Nanobody variants against a ketosteroid isomerase-like protein

A glutamate sits beside a proline in a surface loop of the target, a ketosteroid isomerase-like protein from the Terrabacteria group. The site runs from this loop across a largely nonpolar patch to a helix and nearby strands. All structures and outcomes here were computed, and real binding may differ from these predictions.

Target sequence: MAATGPNLIEEFAKYFNSGDLDGLVSLYEGGAAFIPEPGTVLTDAAGLRAALQAFLDTKGTASIVSTTETVNGDLALTHSHWRIDIPGGGVLEHTSAEVTRRQADGTWRYVIDNPFGGAVLG

Starting nanobody (VHH) sequence: QVQLVESGGGLVQAGGSLRLSCAASGFTLSDYNVAWFRRAPGKEREFVAAIDRLGRLTYYADSVKGRFTISRDHAKNTVSLQMNSLRPEDTAVYYCAAADNWFRAVIPGGKKKYWGQGTRVTVSA

In silico complex, binder last:
């Protein structure tokens, strides 16, 4: 289902929890910046797909604790407090920063996605 | 020769401390995320702690949180695990591993570029 609002995190969680890599990739503009870890910025399609597959390889279940958003025209800045419960008891948890943009068809896509961007790291 | 080697294991009484080191030779460890895993007798390898390539993100298993601290020294090409308040259930062979993706580093079954051979830690009651 295409994202009809500026905050994509629930759609991301839906595709993540169903193991749907193509669904995850569909949330991003071509050339979107993805930050899979501090200090790494990926802007190529192959890099994005590989990084998202690594998220899926956790076999975890994502849940969204809280979100905020600020919309200005065709751009939005969002933050999400996310959790991934990994089989075997581990929990990955952090706050993100994302920038999304309204597309010509009215749906929204990520332009910048930093899963760790809710804090200044280092 | 390219290798990742753990050191610092040994015998210690409960409540004591050890510092493990993971040293890379033949490659730059700061290009990788590093994780420690452990394997107790008769058990599967389990995640202990991880640090990202820049030292900005750390993650700990619940069983060691507050007692263990992972750190890295880029100049020495090493990652260390400071283990405090040790318990008999911390007895295991400890392995370090290097991975080029954060999420693969933290998963026991995730693909690693390099594994160490292990260092034994024994915590007596």
């Amino acid at each position: 289902m295409a994202a009809t609002g500026p905050n994509l995190i629930e759609e991301f969680a839906k595709y993540f929890n169903s193991g749907d890599l193509d669904g995850l990739v569909s949330l991003y503009e071509g050339g979107a910046a993805f930050i899979p870890e501090p200090g790494t910025v990926l802007t190529d399609a192959a890099g994005l797909r590989a990084a998202l597959q690594a998220f899926l390889d956790t076999k975890g279940t994502a849940s969204i604790v809280s979100t905020t958003e600020t919309v200005n025209g065709d751009l939005a800045l969002t933050h999400s407090h996310w959790r991934i419960d990994i089989p075997g008891g581990g929990v990955l948890e952090h706050t993100s920063a994302e920038v999304t943009r309204r597309q010509a068809d009215g749906t929204w896509r990520y332009v910048i996605d930093n899963p760790f961007g809710g804090a200044v790291l280092g | 020769q390219v290798q990742l080697v753990e050191s610092g294991g040994g015998l210690v009484q409960a409540g004591g401390s050890l510092r493990l080191s993971c040293a890379a030779s033949g490659f730059t460890l700061s290009d990788y995320n590093v994780a420690w895993f452990r394997r107790a007798p008769g058990k599967e390898r389990e995640f202990v702690a991880a640090i990202d390539r820049l030292g900005r993100l750390t993650y700990y298993a619940d069983s060691v949180k507050g007692r263990f601290t992972i750190s890295r020294d880029h100049a020495k090409n090493t990652v260390s695990l400071q283990m405090n308040s040790l318990r008999p259930e911390d007895t295991a062979v400890y392995y370090c591993a290097a991975a080029d993706n954060w999420f693969r580093a933290v998963i026991p079954g995730g693909k690693k570029k390099y594994w160490g051979q292990g260092t034994r830690v024994t915590v007596s009651a």

Residues are numbered sequentially along each chain, without an antibody numbering scheme. In the starting model, binder Asn33 in CDR1, Arg53 in CDR2 and the backbone of Trp102 in CDR3 converged on that glutamate, target Glu37. CDR2 also covered target Pro38, while CDR3 reached the helix around target Ala54 to Thr58. Each trial was made on the baseline, meaning the best design up to that point, and compared with it.

Trial 1 combined Arg56→Gln in CDR2 with Phe103→Met in CDR3. The arginine had lain against target Pro38 and Leu121, and the phenylalanine against target Phe55, Thr58, Leu92 and Phe116. The pair gave a predicted gain and became the baseline. Gln56 kept Leu121 and hydrogen-bonded to the backbone of target Gly122, while Met103 traded target Phe116 for Ala54. A flexible methionine may fit beside the helix better than a rigid ring, although this trial did not separate the changes.

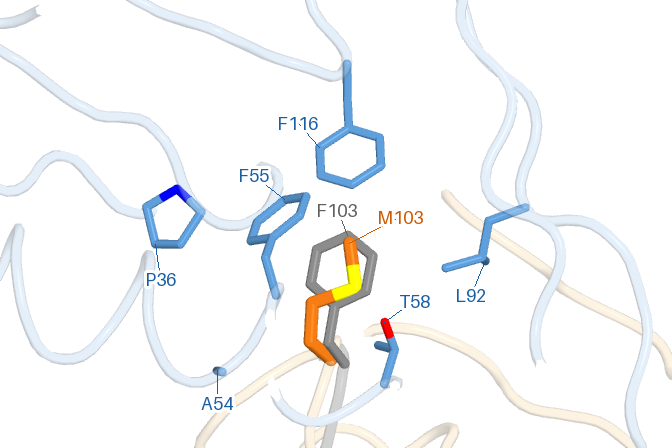
Phe103→Met among target Ala54, Phe55, Thr58, Leu92 and Phe116, with the old side chain gray, the new one orange and target residues blue. In every panel, a dashed line is a polar contact in that particular model; the text counts only contacts that most of the models share.

Trial 2 made Trp102→Asn and Ile107→Gln, both in CDR3. Besides its backbone hydrogen bond, the tryptophan had rested on target Glu37 and Phe116, and the isoleucine had touched target Asp57, Thr58 and Ile86. The result was a large predicted loss. The variant could not be placed reliably on the target, so its contacts were unknown. Exchanging hydrophobic side chains for polar amides plausibly removed too much nonpolar surface.

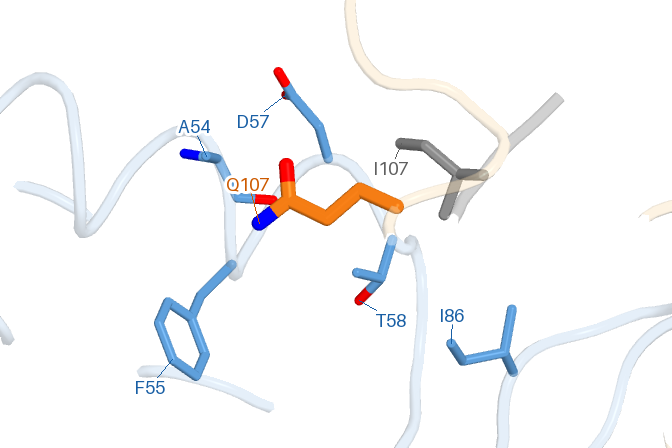
Ile107→Gln near target Asp57, Thr58 and Ile86, with the variant superimposed on the earlier design's pose.

In trial 3 the only change was Trp102→Tyr, replacing the indole that lay against target Glu37 and Phe116. Predicted binding was about the same, and the baseline kept tryptophan. Tyrosine preserved both contacts and the backbone hydrogen bond to Glu37, which suggested that its smaller ring could do the same job.

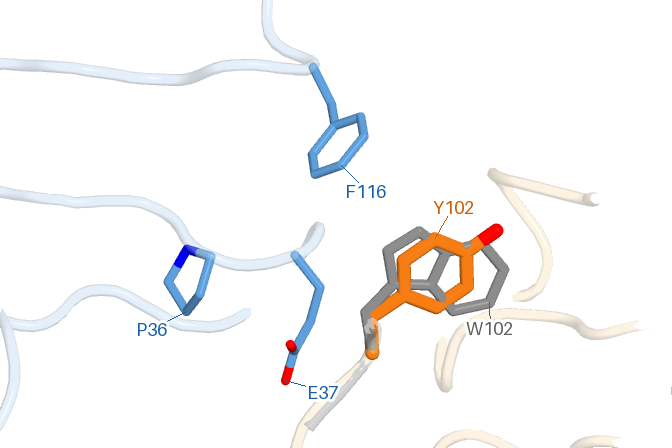
Trp102→Tyr beside target Pro36, Glu37 and Phe116.

Trial 4 paired Asp52→Tyr in CDR2 with Arg104→Ile in CDR3. The aspartate had only grazed target Pro38, whereas the arginine had touched target Ala54 and formed a salt bridge with target Asp57. This variant was a far poorer predicted binder and was dropped. No dependable arrangement of the complex emerged. Crowding by the tyrosine, loss of a polar partner for Asp57, or both could have been responsible.

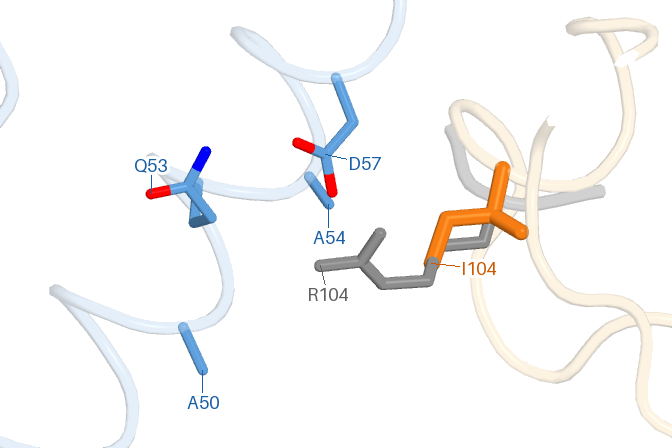
Arg104→Ile near target Ala50, Gln53, Ala54 and Asp57.

Trial 5 introduced Asp52→Gly and Leu57→Phe in CDR2, where the aspartate had sat at the edge of target Pro38 and the leucine had contacted target Pro38 and Phe116. The combination was computed to be strongly unfavorable, leaving the baseline in place. Its position on the target was too uncertain to give contacts. Glycine may have loosened the binder loop, or the phenyl ring may have fitted badly.

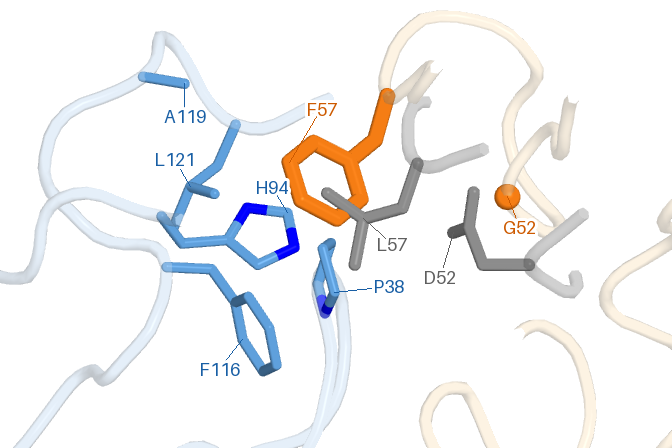
Leu57→Phe and Asp52→Gly near target Pro38, His94, Phe116 and Leu121.

Trial 6 made the single change Arg53→Asn at the CDR2 residue that had formed a salt bridge with target Glu37. A large predicted loss followed, and arginine stayed. The short, neutral asparagine merely brushed target Pro38. Across the site, binder Arg104 also lost its contact with target Ala54 and its salt bridge to Asp57, so the charge pair at Glu37 probably helped position the whole nanobody.

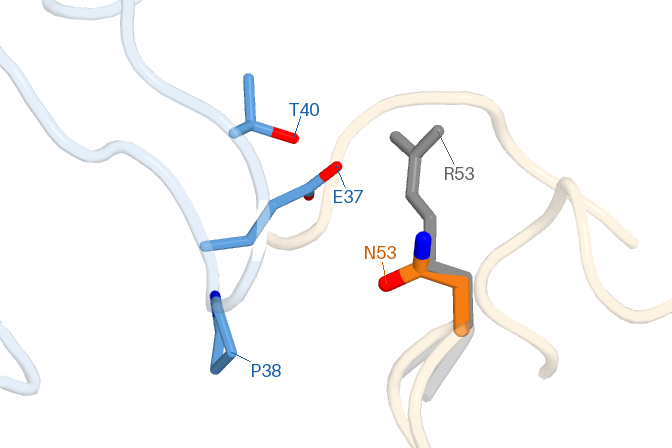
Arg53→Asn beside target Glu37, Pro38 and Thr40.

Leu57→Val and Ile107→Thr came together in trial 7. The leucine had met target Pro38 and Phe116, and the isoleucine target Asp57, Thr58 and Ile86. The computed effect was neutral, and neither change was kept. Val57 held the same partners, while Thr107 retained only Thr58. Binder Phe47 and Pro108 newly touched target Gly89 and Gly88, respectively, perhaps making up for the smaller side chains.

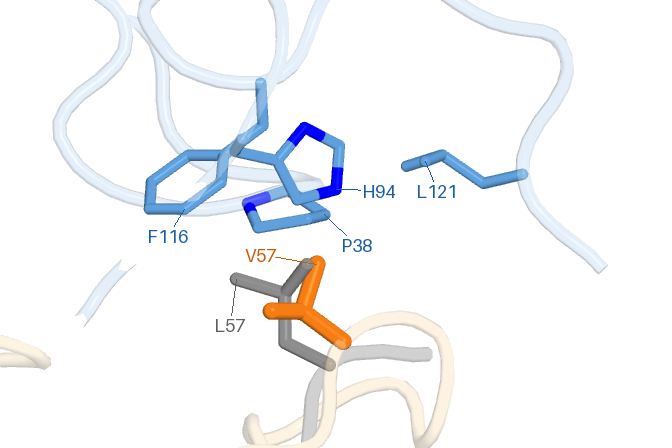
Leu57→Val with target Pro38, His94, Phe116 and Leu121.

Trial 8 tested Val106→Phe in CDR3, where the valine had only just reached target Leu92. The variant was a better predicted binder and became the baseline. The ring lay against target Ile86 and Leu92, and binder Leu57 gained contact with target His94. The larger side chain likely buried hydrophobic strand surface that valine had left uncovered.

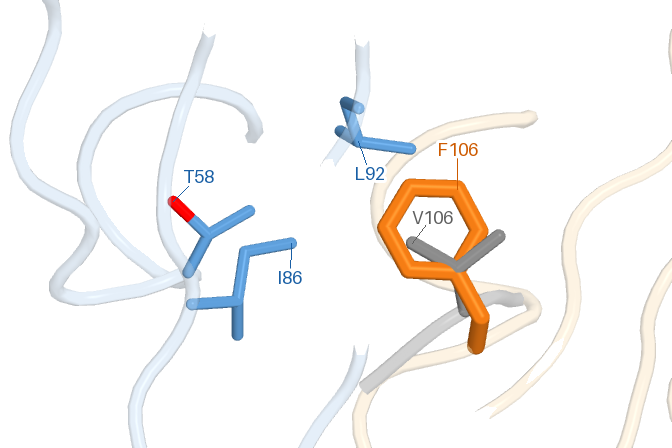
Val106→Phe near target Thr58, Ile86 and Leu92.

Trial 9 altered CDR2 with Leu54→Gln and Leu57→Trp. Both leucines had touched target Pro38, and Leu57 had also met target His94 and Phe116. The pair was computed to be unfavorable and was set aside. Gln54 skimmed target Pro38 and Gly39, Trp57 spread over target Pro36, Glu37, Pro38 and Phe116, and binder Tyr59 gained hydrogen bonds to the backbone of target Val91 and Glu93. These additions did not explain the loss, which may have come from weaker nonpolar cover of Pro38 or strain around the tryptophan.

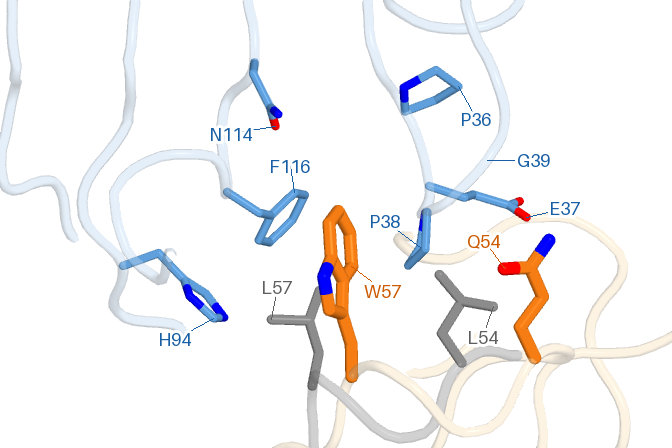
Leu57→Trp and Leu54→Gln along target Pro36 to Gly39, with His94 and Phe116.

Trial 10 made Trp102→Phe and Met103→Phe. The tryptophan had contacted target Glu37 and Phe116, and the methionine target Ala54, Phe55 and Leu92. This produced a poorer predicted binder, so the baseline stood. Phe102 kept the backbone hydrogen bond and contact with Glu37 but no longer reached Phe116. Phe103 returned to its starting contacts, which included Phe116 but not Ala54. Either shift in packing could have contributed.

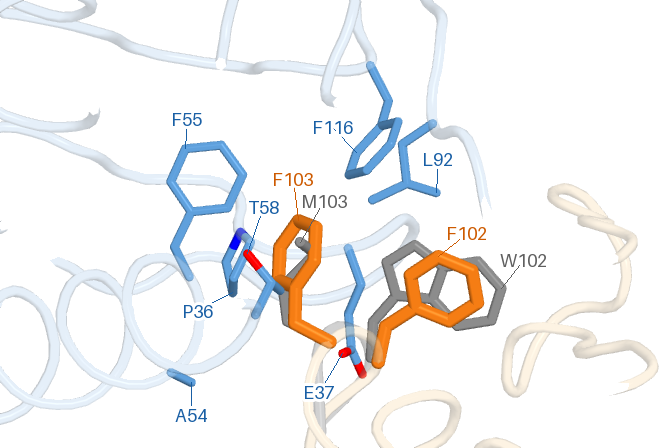
Met103→Phe and Trp102→Phe among target Glu37, Ala54, Phe55, Leu92 and Phe116.

In trial 11, Gln56→Arg put the starting residue back where glutamine had been touching target Pro38. Predicted binding was essentially unchanged, and glutamine remained. Arginine also lay against Pro38, although binder Leu57 lost target His94. The tie suggested that the gain in trial 1 owed more to Met103, with the caveat that the baseline had changed since then.

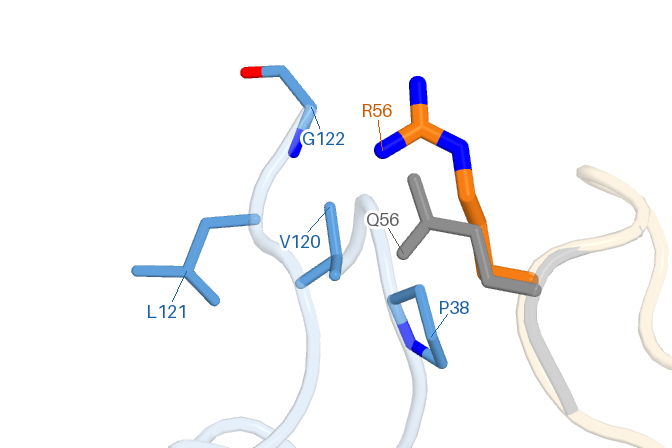
Gln56→Arg near target Pro38, Val120, Leu121 and Gly122.

Trial 12 combined Trp102→Ala with Ile107→Ser. The tryptophan had covered target Glu37 and Phe116, and the isoleucine target Asp57 and Thr58. The outcome was a predicted loss, and both changes were discarded. Ala102 kept Glu37, including the backbone hydrogen bond, but lost Phe116, while Ser107 touched only Thr58. Despite some new contacts elsewhere, binder Arg104 came away from target Ala54 and Asp57. The small side chains probably left CDR3 less well supported.

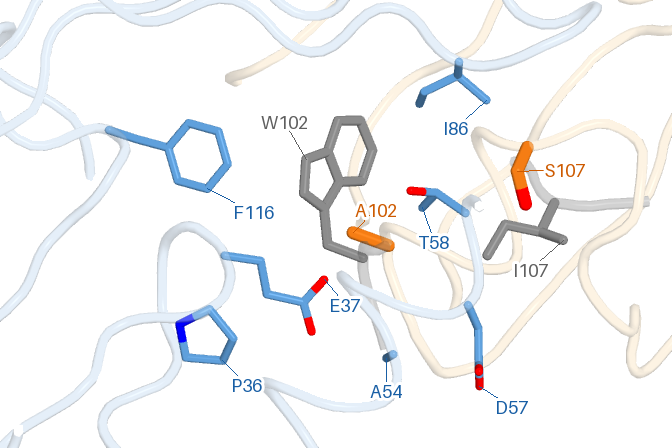
Trp102→Ala and Ile107→Ser with target Glu37, Asp57, Thr58 and Phe116.

Arg53→Ser and Met103→Leu made up trial 13. The arginine had paired with target Glu37, and the methionine had nestled against target Ala54, Phe55 and Leu92. Together they were computed to be unfavorable and were not carried forward. Ser53 had no consistent contact with the target, and Leu103 no longer reached Leu92. The missing salt bridge was a likely cause given trial 6, although the contacts did not explain why this loss was smaller.

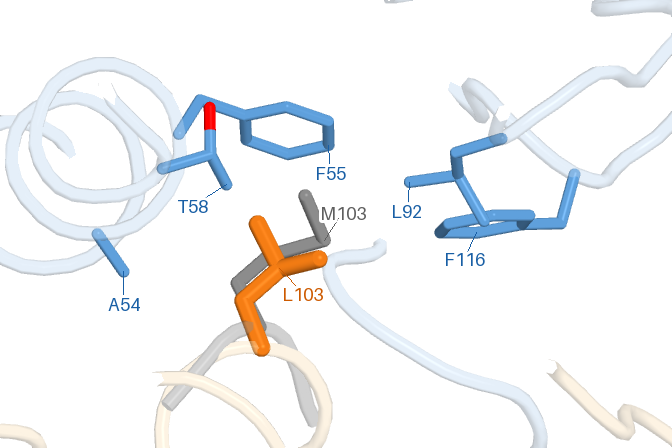
Met103→Leu among target Ala54, Phe55, Thr58, Leu92 and Phe116.

Trial 14 made Tyr59→Arg in CDR2 and Arg104→Tyr in CDR3. Tyr59 had rested on target Leu92, while Arg104 had touched target Ala54 and paired with Asp57. The variant came out about level in predicted binding, and the baseline was retained. Arg59 hydrogen-bonded to the backbone of target Gly89. Tyr104 lay against Ala54 and Asp57 and hydrogen-bonded to the latter, which may have substituted for the salt bridge.

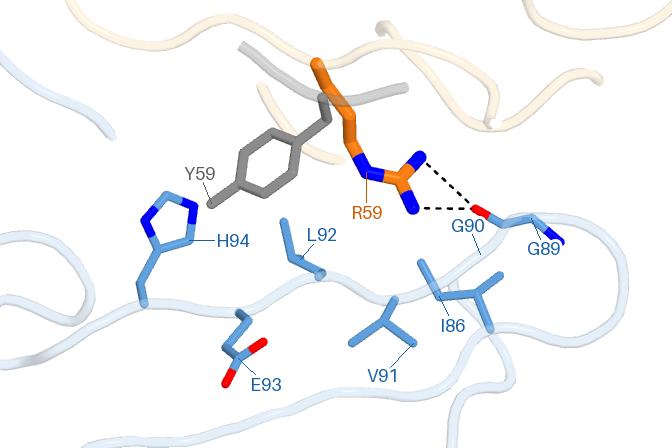
Tyr59→Arg beside target Ile86 and Gly89 to His94.

Trial 15 brought Gln56→Ile and Phe106→Leu. The glutamine had contacted target Pro38, and the phenylalanine target Ile86 and Leu92. A predicted gain made this variant the baseline. Ile56 met target Pro38, Ala119 and Leu121, whereas Leu106 kept only faint contact with Ile86 and Leu92. Binder Ala61 in the framework reached target Gly89, and Met103 regained target Thr58. Isoleucine's fit to a nonpolar patch was a plausible reason, but neither change was tested alone.

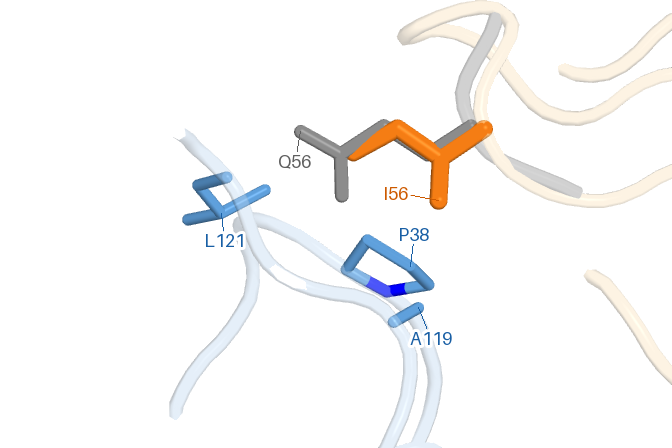
Gln56→Ile with target Pro38, Ala119 and Leu121.

The design from trial 15 was the best overall and a far better predicted binder than the start, with a confidently modelled interface. Its net changes were Arg56→Ile, Phe103→Met and Val106→Leu.

Final sequence: QVQLVESGGGLVQAGGSLRLSCAASGFTLSDYNVAWFRRAPGKEREFVAAIDRLGILTYYADSVKGRFTISRDHAKNTVSLQMNSLRPEDTAVYYCAAADNWMRALIPGGKKKYWGQGTRVTVSA

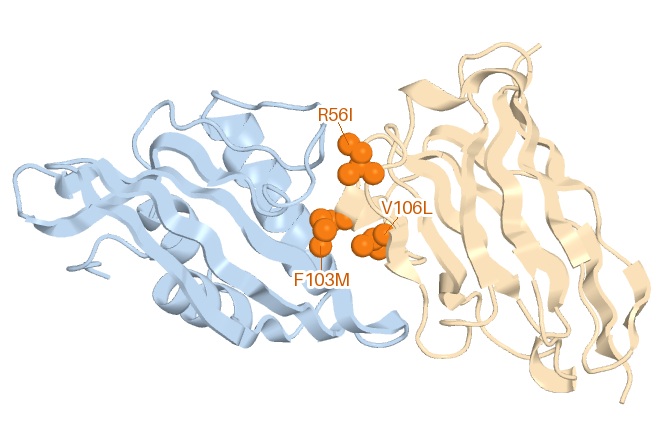
The final complex, with the target pale blue, the binder pale orange and side chains that differ from the start shown as orange spheres.

Overall, the predictions favored a binder that met the target's acidic residues with polar partners and covered the surface between them with hydrophobic side chains. At target Glu37, the clearest preference was for arginine at binder position 53, accompanied by hydrogen bonds from Asn33, which was never varied, and the backbone of residue 102. Position 102 did best with an aromatic side chain that reached target Phe116, either tryptophan or tyrosine. Target Asp57 was served by binder Arg104, with tyrosine tolerated there in a paired change.

For the nonpolar surface, the favored designs had binder Met103 between the helix and target Leu92, and Leu54, Ile56 and leucine or valine at 57 around target Pro38. Binder Tyr59 covered the strands and Ile107 lay on the helix, though arginine and threonine, respectively, were tolerated in pairs. At binder position 106, phenylalanine improved on valine, and leucine served alongside Ile56. The predictions argued most directly against removing Arg53. On the evidence of paired changes only, they also disfavored replacing binder Asp52, placing an aromatic ring at 57, and stripping hydrophobic bulk from 102 and 107 together.